# Nanobody mutations against the sulfur carrier protein ThiS

The target is the sulfur carrier protein ThiS from Planctomycetaceae.

Target sequence: MAELNAQQSPGEIVVTINSQERSLPVEMNLTQLIELLKLEPRYLAIELNGQVISRKLHATTRLTEGDVLEVVTLVGGG

Starting nanobody, numbered sequentially along the chain: QVQLVESGGGLVQPGGSLRLSCAASGFTISDAFNSWVRQAPGEGFEWVSSITSDGTRYDGDSAKGRFTTSRDDAKNTLYLQMSNLQPEDTGVYYCATLRPTGFLDFTVSWGQGTQVTVSS

Computed backbone of the complex, before any changes:
Amino acid sequence: MAELNAQQSPGEIVVTINSQERSLPVEMNLTQLIELLKLEPRYLAIELNGQVISRKLHATTRLTEGDVLEVVTLVGGG
Amino acid sequence: QVQLVESGGGLVQPGGSLRLSCAASGFTISDAFNSWVRQAPGEGFEWVSSITSDGTRYDGDSAKGRFTTSRDDAKNTLYLQMSNLQPEDTGVYYCATLRPTGFLDFTVSWGQGTQVTVSS
């Protein structure tokens, strides 16, 4: 596709979540993302750019353009 | 069709107040994660504040103590109450809605923006 994971709206960044590209407003943190996705933080782990981000740091970890997240459920596999 | 229409912007003096509105159609605003984002002239975009589907608010550093995001579910409308406005608050204010569509999946829709100008 000759153009098209492009950010098309004001104030978006593009990140990858479990190998899928997603557009998000700038400056969302991991707590906000978890809330948007309706997930329970106690039952998951978040890996950001190859590093596990502990739950206590979710609210201070902001997403930026090109970030790669892996959301891993407590009962992994799938 | 999902639409968001911002209004309420305008010219105000420093120290003044404005209430911005974002009227939503095509979906129920209380089912979504909603945000305000702004862009000053010649600058990048800055997140202002958000309100979750259950009503929890998240404020950016520029909003703390001065701006309040709220929602009127009967009118399907998001609000940003701004007080003590300063020239650095000048910019175009956009609302954005993020609606979950499945596991780890969601859509984003944006309004057209409303201009806020703070000058003496």
């Amino acid at each position: 596709m000759a153009e098209l994971n492009a950010q098309q709206s004001p104030g978006e960044i593009v990140v990858t979540i479990n190998s899928q590209e997603r557009s998000l407003p700038v400056e969302m943190n991991l707590t906000q993302l978890i809330e948007l996705l309706k997930l329970e933080p106690r039952y998951l782990a978040i890996e950001l750019n190859g590093q596990v981000i502990s739950r206590k740091l979710h609210a201070t970890t902001r997403l930026t353009e090109g970030d790669v997240l892996e959301v891993v459920t407590l009962v992994g596999g799938g | 069709q999902v639409q968001l229409v911002e209004s309420g912007g305008g010219l105000v003096q420093p120290g003044g107040s404005l209430r911005l509105s974002c009227a939503a159609s095509g979906f129920t605003i209380s089912d979504a994660f909603n945000s305000w984002v702004r862009q000053a002239p010649g600058e990048g975009f800055e997140w202002v504040s958000s309100i979750t589907s259950d009503g929890t608010r998240y404020d950016g550093d520029s909003a703390k103590g001065r701006f309040t995001t709220s929602r009127d579910d009967a009118k399907n409308t998001l609000y940003l109450q701004m007080s003590n406005l300063q020239p650095e608050d000048t910019g175009v204010y956009y609302c954005a809605t993020l609606r979950p569509t499945g596991f780890l999946d969601f859509t984003v829709s944006w309004g057209q923006g409303t201009q806020v100008t703070v000058s003496s």

Every structure and effect described here is a computed prediction, and none rests on a binding measurement.

## Candidate 1: Tyr58 to Thr

The binder's Tyr58, in CDR2, lies against Thr31 and Gln32 of the target helix and hydrogen-bonds to Glu35. Shortening it to threonine is predicted to be very harmful. Thr58 makes only a hydrogen bond to Gln32, and the binder's Trp47 loses its backbone bond to target Glu27. A small side chain probably cannot replace the ring's broad contact.

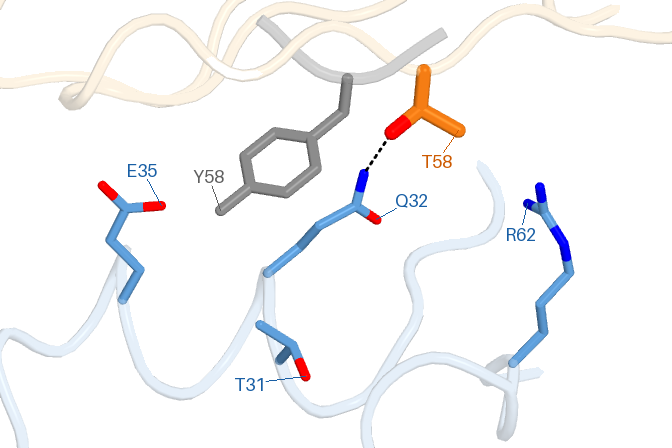
Tyr58 to Thr beside Thr31, Gln32 and Glu35, with the old side chain gray, the new one orange and target residues blue. Here and below, any dashes link polar atoms that lie close in one sampled model; the description keeps to bonds found in a majority of the models.

## Candidate 2: Thr52 to Ser

Thr52 in CDR2 rests against the target's Glu35. The mutation is predicted to be helpful, and this candidate becomes the parent sequence. Serine only grazes Glu35, while the binder's Phe33 now reaches it. Removing the methyl group may let the helix settle against that ring.

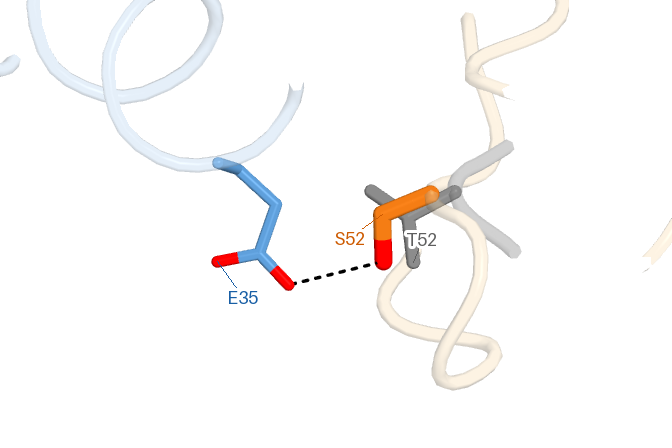
Thr52 to Ser beside target Glu35.

## Candidate 3: Phe33 to Trp, Tyr58 to Arg, Phe106 to Ile

Phe33 in CDR1 covers the target's Met28, Gln32, Glu35 and Leu36, and Tyr58 meets Thr31 and Gln32. Phe106 in CDR3 sits among target Arg22, Leu24, Leu36 and Leu37. Together the mutations are predicted to be severely harmful. No reliable binding arrangement emerges, and with three aromatic residues changed at once, the blame cannot be assigned.

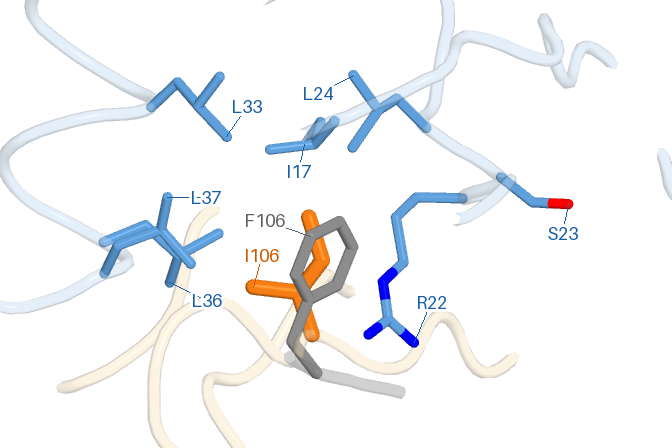
Phe106 to Ile among target Ile17, Arg22, Leu24, Leu36 and Leu37.

## Candidate 4: Phe106 to Glu

Here the binder's Phe106 changes alone, giving up the ring that lies against Arg22 and the target's leucines. The predicted effect is very harmful, and the nanobody can no longer be placed with confidence. Burying a carboxylate among leucines probably costs far more than nearby Arg22 could repay.

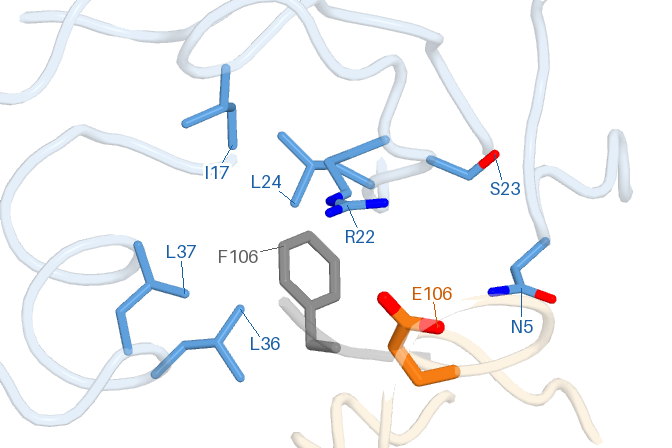
Phe106 to Glu, laid onto the earlier design's pose, near target Arg22, Leu24, Leu36 and Leu37.

## Candidate 5: Arg57 to Thr

Arg57 in CDR2 has no lasting contact with the target. Threonine is predicted to be harmless but brings no gain, so the parent sequence stays. It makes no stable contact either, which probably explains the tolerance, although the binder's Phe45 slips off target Val26.

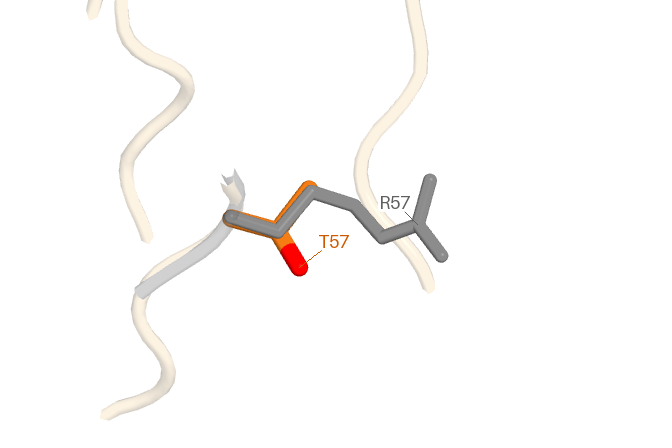
Arg57 to Thr, with no target residue close enough to draw.

## Candidate 6: Phe33 to Gly

The binder's Phe33 spans target Met28 and the helix face at Gln32, Glu35 and Leu36. Removing its side chain is predicted to do great harm. Glycine holds none of these contacts. The binder's Ser50 and Tyr58 gain hydrogen bonds to Gln32 and Glu35 respectively, but these apparently cannot make up for the lost nonpolar surface.

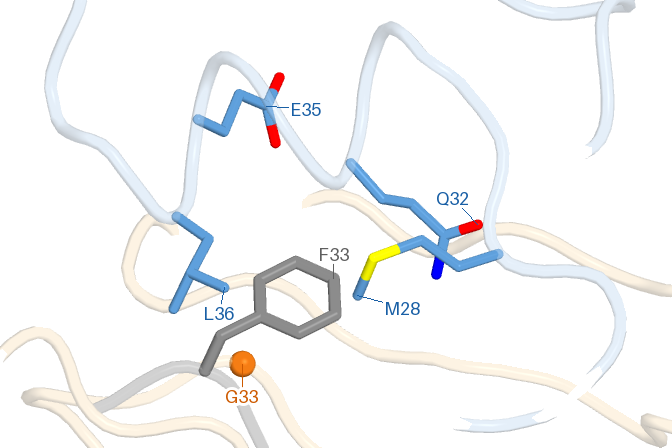
Phe33 to Gly opposite target Met28, Gln32, Glu35 and Leu36.

## Candidate 7: Leu98 to Ile

Leu98 in CDR3 touches the target's Pro25, Met28 and Leu36. The swap comes out as harmless in the prediction and is not kept. Isoleucine reaches the same residues, so this hydrophobic patch seems indifferent to where the side chain branches.

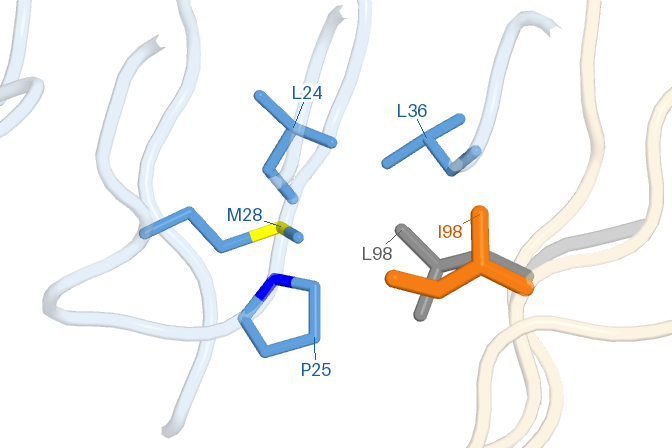
Leu98 to Ile beside target Pro25, Met28 and Leu36.

## Candidate 8: Leu104 to Ile

Leu104 in CDR3 contacts target Asn18 and Val71 and makes a backbone hydrogen bond to Arg22. Isoleucine is predicted to be neutral, leaving the parent sequence unchanged. It keeps Val71 and trades Asn18 and the hydrogen bond for contact with target Ile17, plausibly an even exchange.

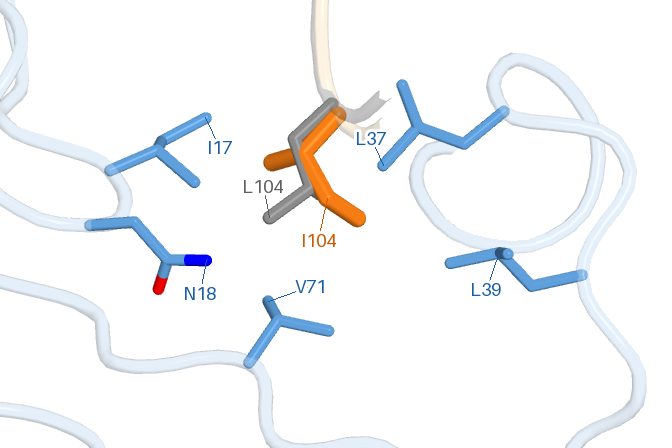
Leu104 to Ile near target Ile17, Asn18 and Val71.

## Candidate 9: Pro100 to Leu

Pro100 in CDR3 leans on the target's Lys38, just past the helix. Leucine here is predicted to be helpful and enters the parent sequence. It keeps Lys38 and adds target Leu37, which the binder's Leu104 now touches too, while Phe106 reaches target Ile17. The likely gain is fuller burial of this hydrophobic patch, perhaps aided by a less constrained loop.

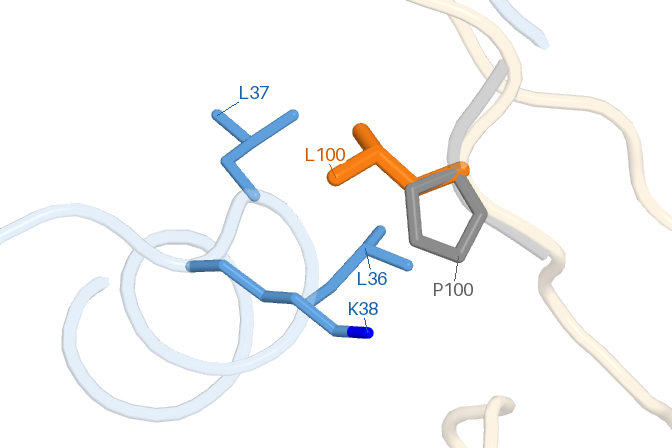
Pro100 to Leu beside target Leu36, Leu37 and Lys38.

## Candidate 10: Tyr58 to Leu

In the current parent sequence, Tyr58 still lies across target Thr31 and Gln32. Leucine is predicted to be highly harmful. It touches only Gln32, and the binder's Trp47 comes away from target Glu27. Hydrophobicity alone seems insufficient, and the ring's reach and flat shape probably matter.

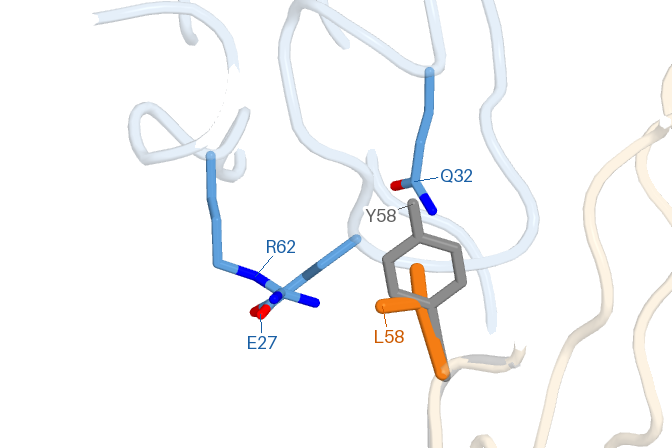
Tyr58 to Leu, with the old binder laid onto the new pose, near target Glu27, Gln32 and Arg62.

## Candidate 11: Asp31 to Pro, Leu98 to Asn, Leu104 to Pro

Asp31 in CDR1 makes a backbone hydrogen bond to target Lys38. The binder's Leu98 meets Pro25, Met28 and Leu36, while Leu104 meets Asn18, Leu37 and Val71 and bonds to Arg22. The prediction for the trio is very harmful, with no dependable complex. The prolines could distort both loops and asparagine suits a greasy patch poorly, but these effects cannot be separated.

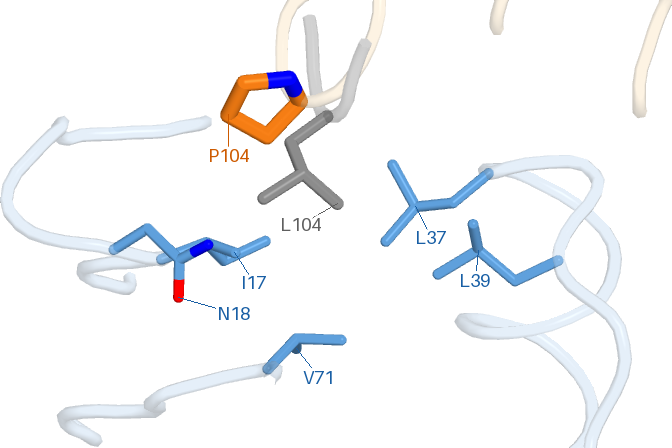
Leu104 to Pro near target Asn18, Leu37 and Val71.

## Candidate 12: Ser52 to Arg

The binder's Ser52 only brushes target Glu35. Arginine is predicted to be strongly harmful, even though it forms a salt bridge with that glutamate. Over in CDR3, Asp105 loses its packing against target Arg22, and Val108 leaves target Ser23. The bulky side chain may shift the whole nanobody, consistent with serine doing better than threonine here.

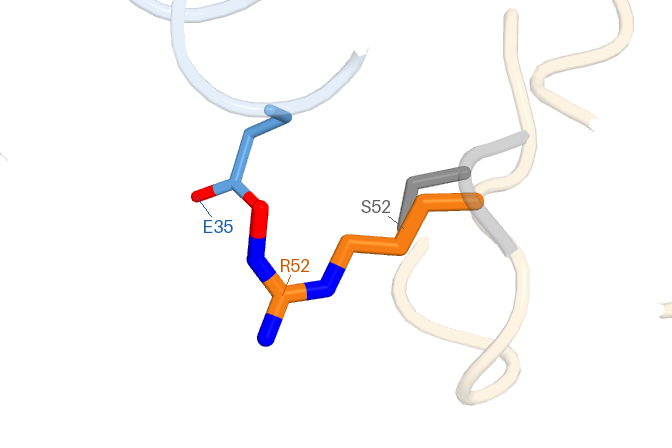
Ser52 to Arg beside target Glu35.

## Candidate 13: Ser53 to Trp, Leu100 to Ile, Phe106 to Glu

Ser53 in CDR2 skims target Lys38, Leu100 covers Leu37 and Lys38, and Phe106 fills the hollow around Ile17, Arg22 and the target's leucines. This set is predicted to be very harmful and yields no trustworthy arrangement. Glu106 was already damaging alone, so the result says little about the other two mutations.

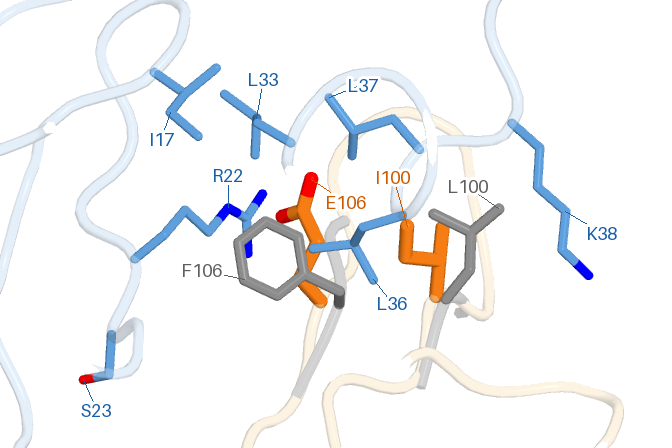
Phe106 to Glu and Leu100 to Ile, laid onto the earlier design's pose, near target Ile17, Arg22, Leu37 and Lys38.

## Candidate 14: Tyr58 to Arg

The binder's Tyr58, resting on target Thr31 and Gln32, now becomes arginine with no accompanying mutation. A large harmful effect is predicted. Arg58 keeps Gln32 and pairs with Glu35, but the binder's Trp47 loses target Val26. Threonine, leucine and arginine all give up Thr31 and loosen Trp47, suggesting that the tyrosine helps seat this side of the interface.

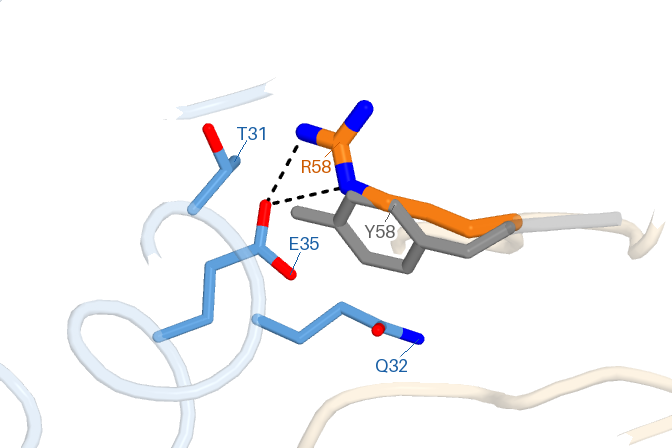
Tyr58 to Arg beside target Thr31, Gln32 and Glu35.

## Candidate 15: Ser52 to Gln, Phe103 to Leu, Leu104 to Tyr

Ser52 sits at the edge of target Glu35. In CDR3, Phe103 touches target Thr73, and Leu104 lies against Asn18, Leu37 and Val71. The combination is predicted to be severely harmful, leaving the binder's position uncertain. Crowding at position 52 or 104 is plausible, though no single mutation is isolated.

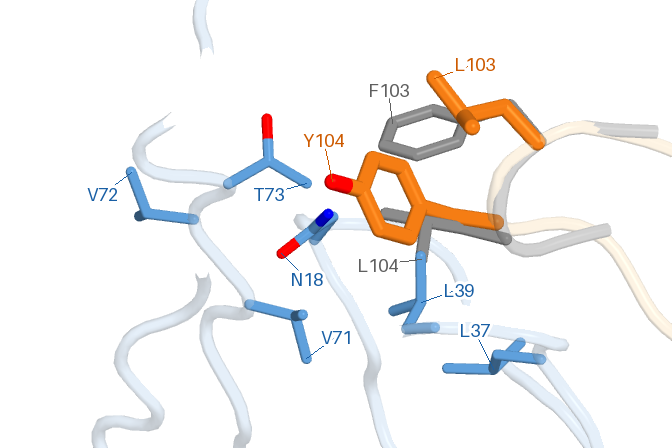
Leu104 to Tyr and Phe103 to Leu near target Asn18, Leu37, Val71 and Thr73.

## Candidate 16: Asp54 to Ser, Leu100 to Arg, Leu104 to Ser

Asp54 in CDR2 sits near the like-charged target Glu35, while the binder's Leu100 and Leu104 flank target Leu37. These mutations are together predicted to be very harmful. Ser54 removes the charge conflict, Arg100 keeps its neighbors and bonds to the Leu37 backbone, and Ser104 bonds to target Asn18. However, position 104 loses Leu37 and Val71, and the binder's Phe106 also leaves Leu37. The lost hydrophobic packing probably outweighs the polar gains.

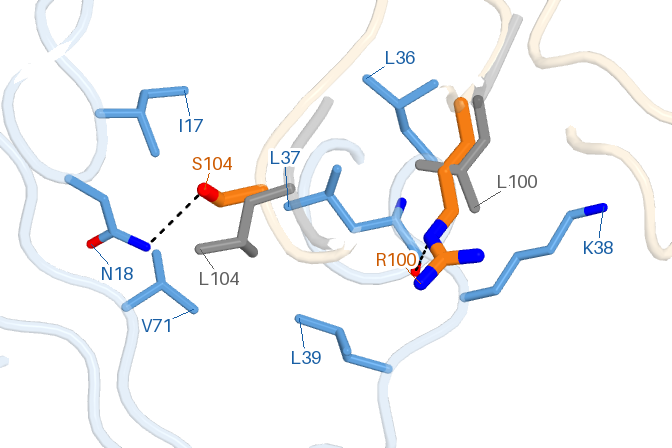
Leu104 to Ser and Leu100 to Arg near target Asn18, Leu37, Lys38 and Val71.

## Candidate 17: Asp54 to Glu

The binder's Asp54, close to target Glu35, is lengthened without changing its charge. The mutation is predicted to be harmless, and the parent sequence stands. Glu54 has only a glancing contact with Glu35, which the binder's Tyr58 now touches. The original repulsion may simply have been weak.

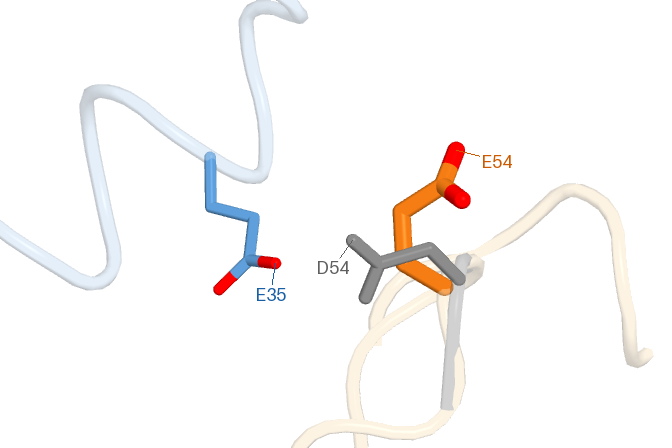
Asp54 to Glu beside target Glu35.

## Candidate 18: Asp54 to Arg, Leu98 to Tyr, Val108 to Asn

Asp54 neighbors target Glu35, Leu98 contacts Pro25, Met28 and Leu36, and Val108 in CDR3 touches target Ser23. Overall the set is predicted to be neutral, and it is not carried forward. Arg54 forms a salt bridge with Glu35, and Tyr98 and Asn108 both hydrogen-bond to target Glu12. Tyr98 also gains Leu24 but gives up Met28, while the binder's Phe106 loses Ile17 and Trp110 loses Pro25. Gains and losses may cancel.

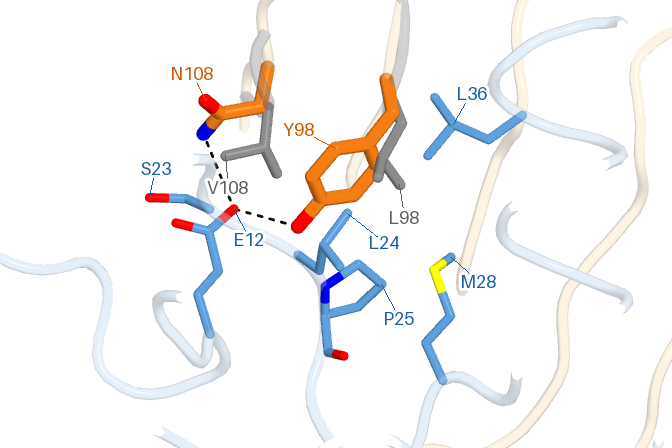
Leu98 to Tyr and Val108 to Asn near target Glu12, Ser23, Pro25 and Met28.

## Candidate 19: Asp54 to Glu, Thr101 to Ile, Val108 to Leu

Asp54 lies near target Glu35, Thr101 in CDR3 makes no persistent contact, and Val108 reaches only target Ser23. The combination is predicted to be helpful and becomes the parent sequence. Leu108 extends over the target's strand residues Glu12, Ser23, Leu24 and Pro25. The binder's Leu98 gains Leu24, and Thr56 and Tyr58 engage Glu35. Since Glu54 alone was neutral and Ile101 stays clear of the target, Leu108 is the likeliest contributor, though it was never tested alone.

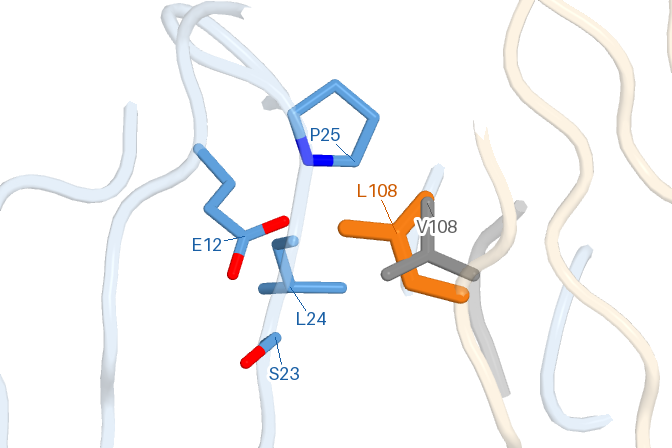
Val108 to Leu against target Glu12, Ser23, Leu24 and Pro25.

## The resulting design

Candidate 19 is the best overall, carrying Thr52 to Ser, Asp54 to Glu, Pro100 to Leu, Thr101 to Ile and Val108 to Leu. It is predicted to be far better than the starting nanobody, with a confidently modelled interface.

Final sequence: QVQLVESGGGLVQPGGSLRLSCAASGFTISDAFNSWVRQAPGEGFEWVSSISSEGTRYDGDSAKGRFTTSRDDAKNTLYLQMSNLQPEDTGVYYCATLRLIGFLDFTLSWGQGTQVTVSS

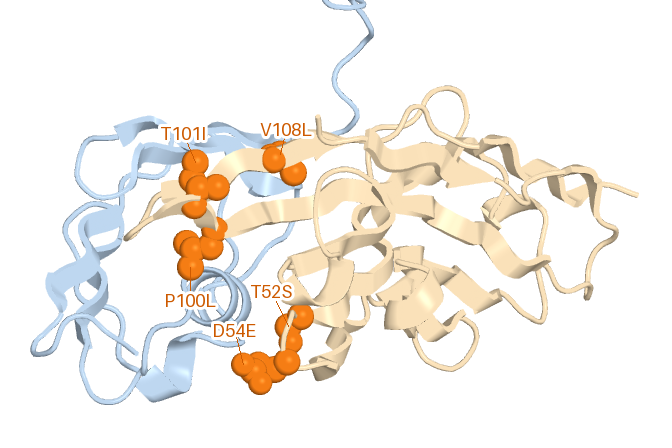
The final complex, with the target pale blue, the binder pale orange and side chains that differ from the start as orange spheres.

## What ThiS wants from a binder

The predictions favor hydrophobic CDR3 side chains covering the surface between the target's strands and helix. The binder's Phe106 is central, against Ile17, Arg22, Leu24, Leu36 and Leu37. Around it they favor leucine at 100, leucine or isoleucine at 98 and 104, and probably leucine at 108.

Along the target helix they favor the binder's Phe33 and Tyr58, with a small serine at 52. Binder positions 54 and 57 appear more forgiving. Framework Trp47 against target Val26 and Glu27, Trp110 against Pro10 to Glu12, and the salt bridge from binder Asp105 to target Arg22 persist in the final model, but were never mutated.

The predictions argue against charge at 106, bulk at 52, and losing the ring at 33 or 58. New hydrogen bonds and salt bridges, particularly to target Glu35, do not compensate in these models when existing packing is disturbed.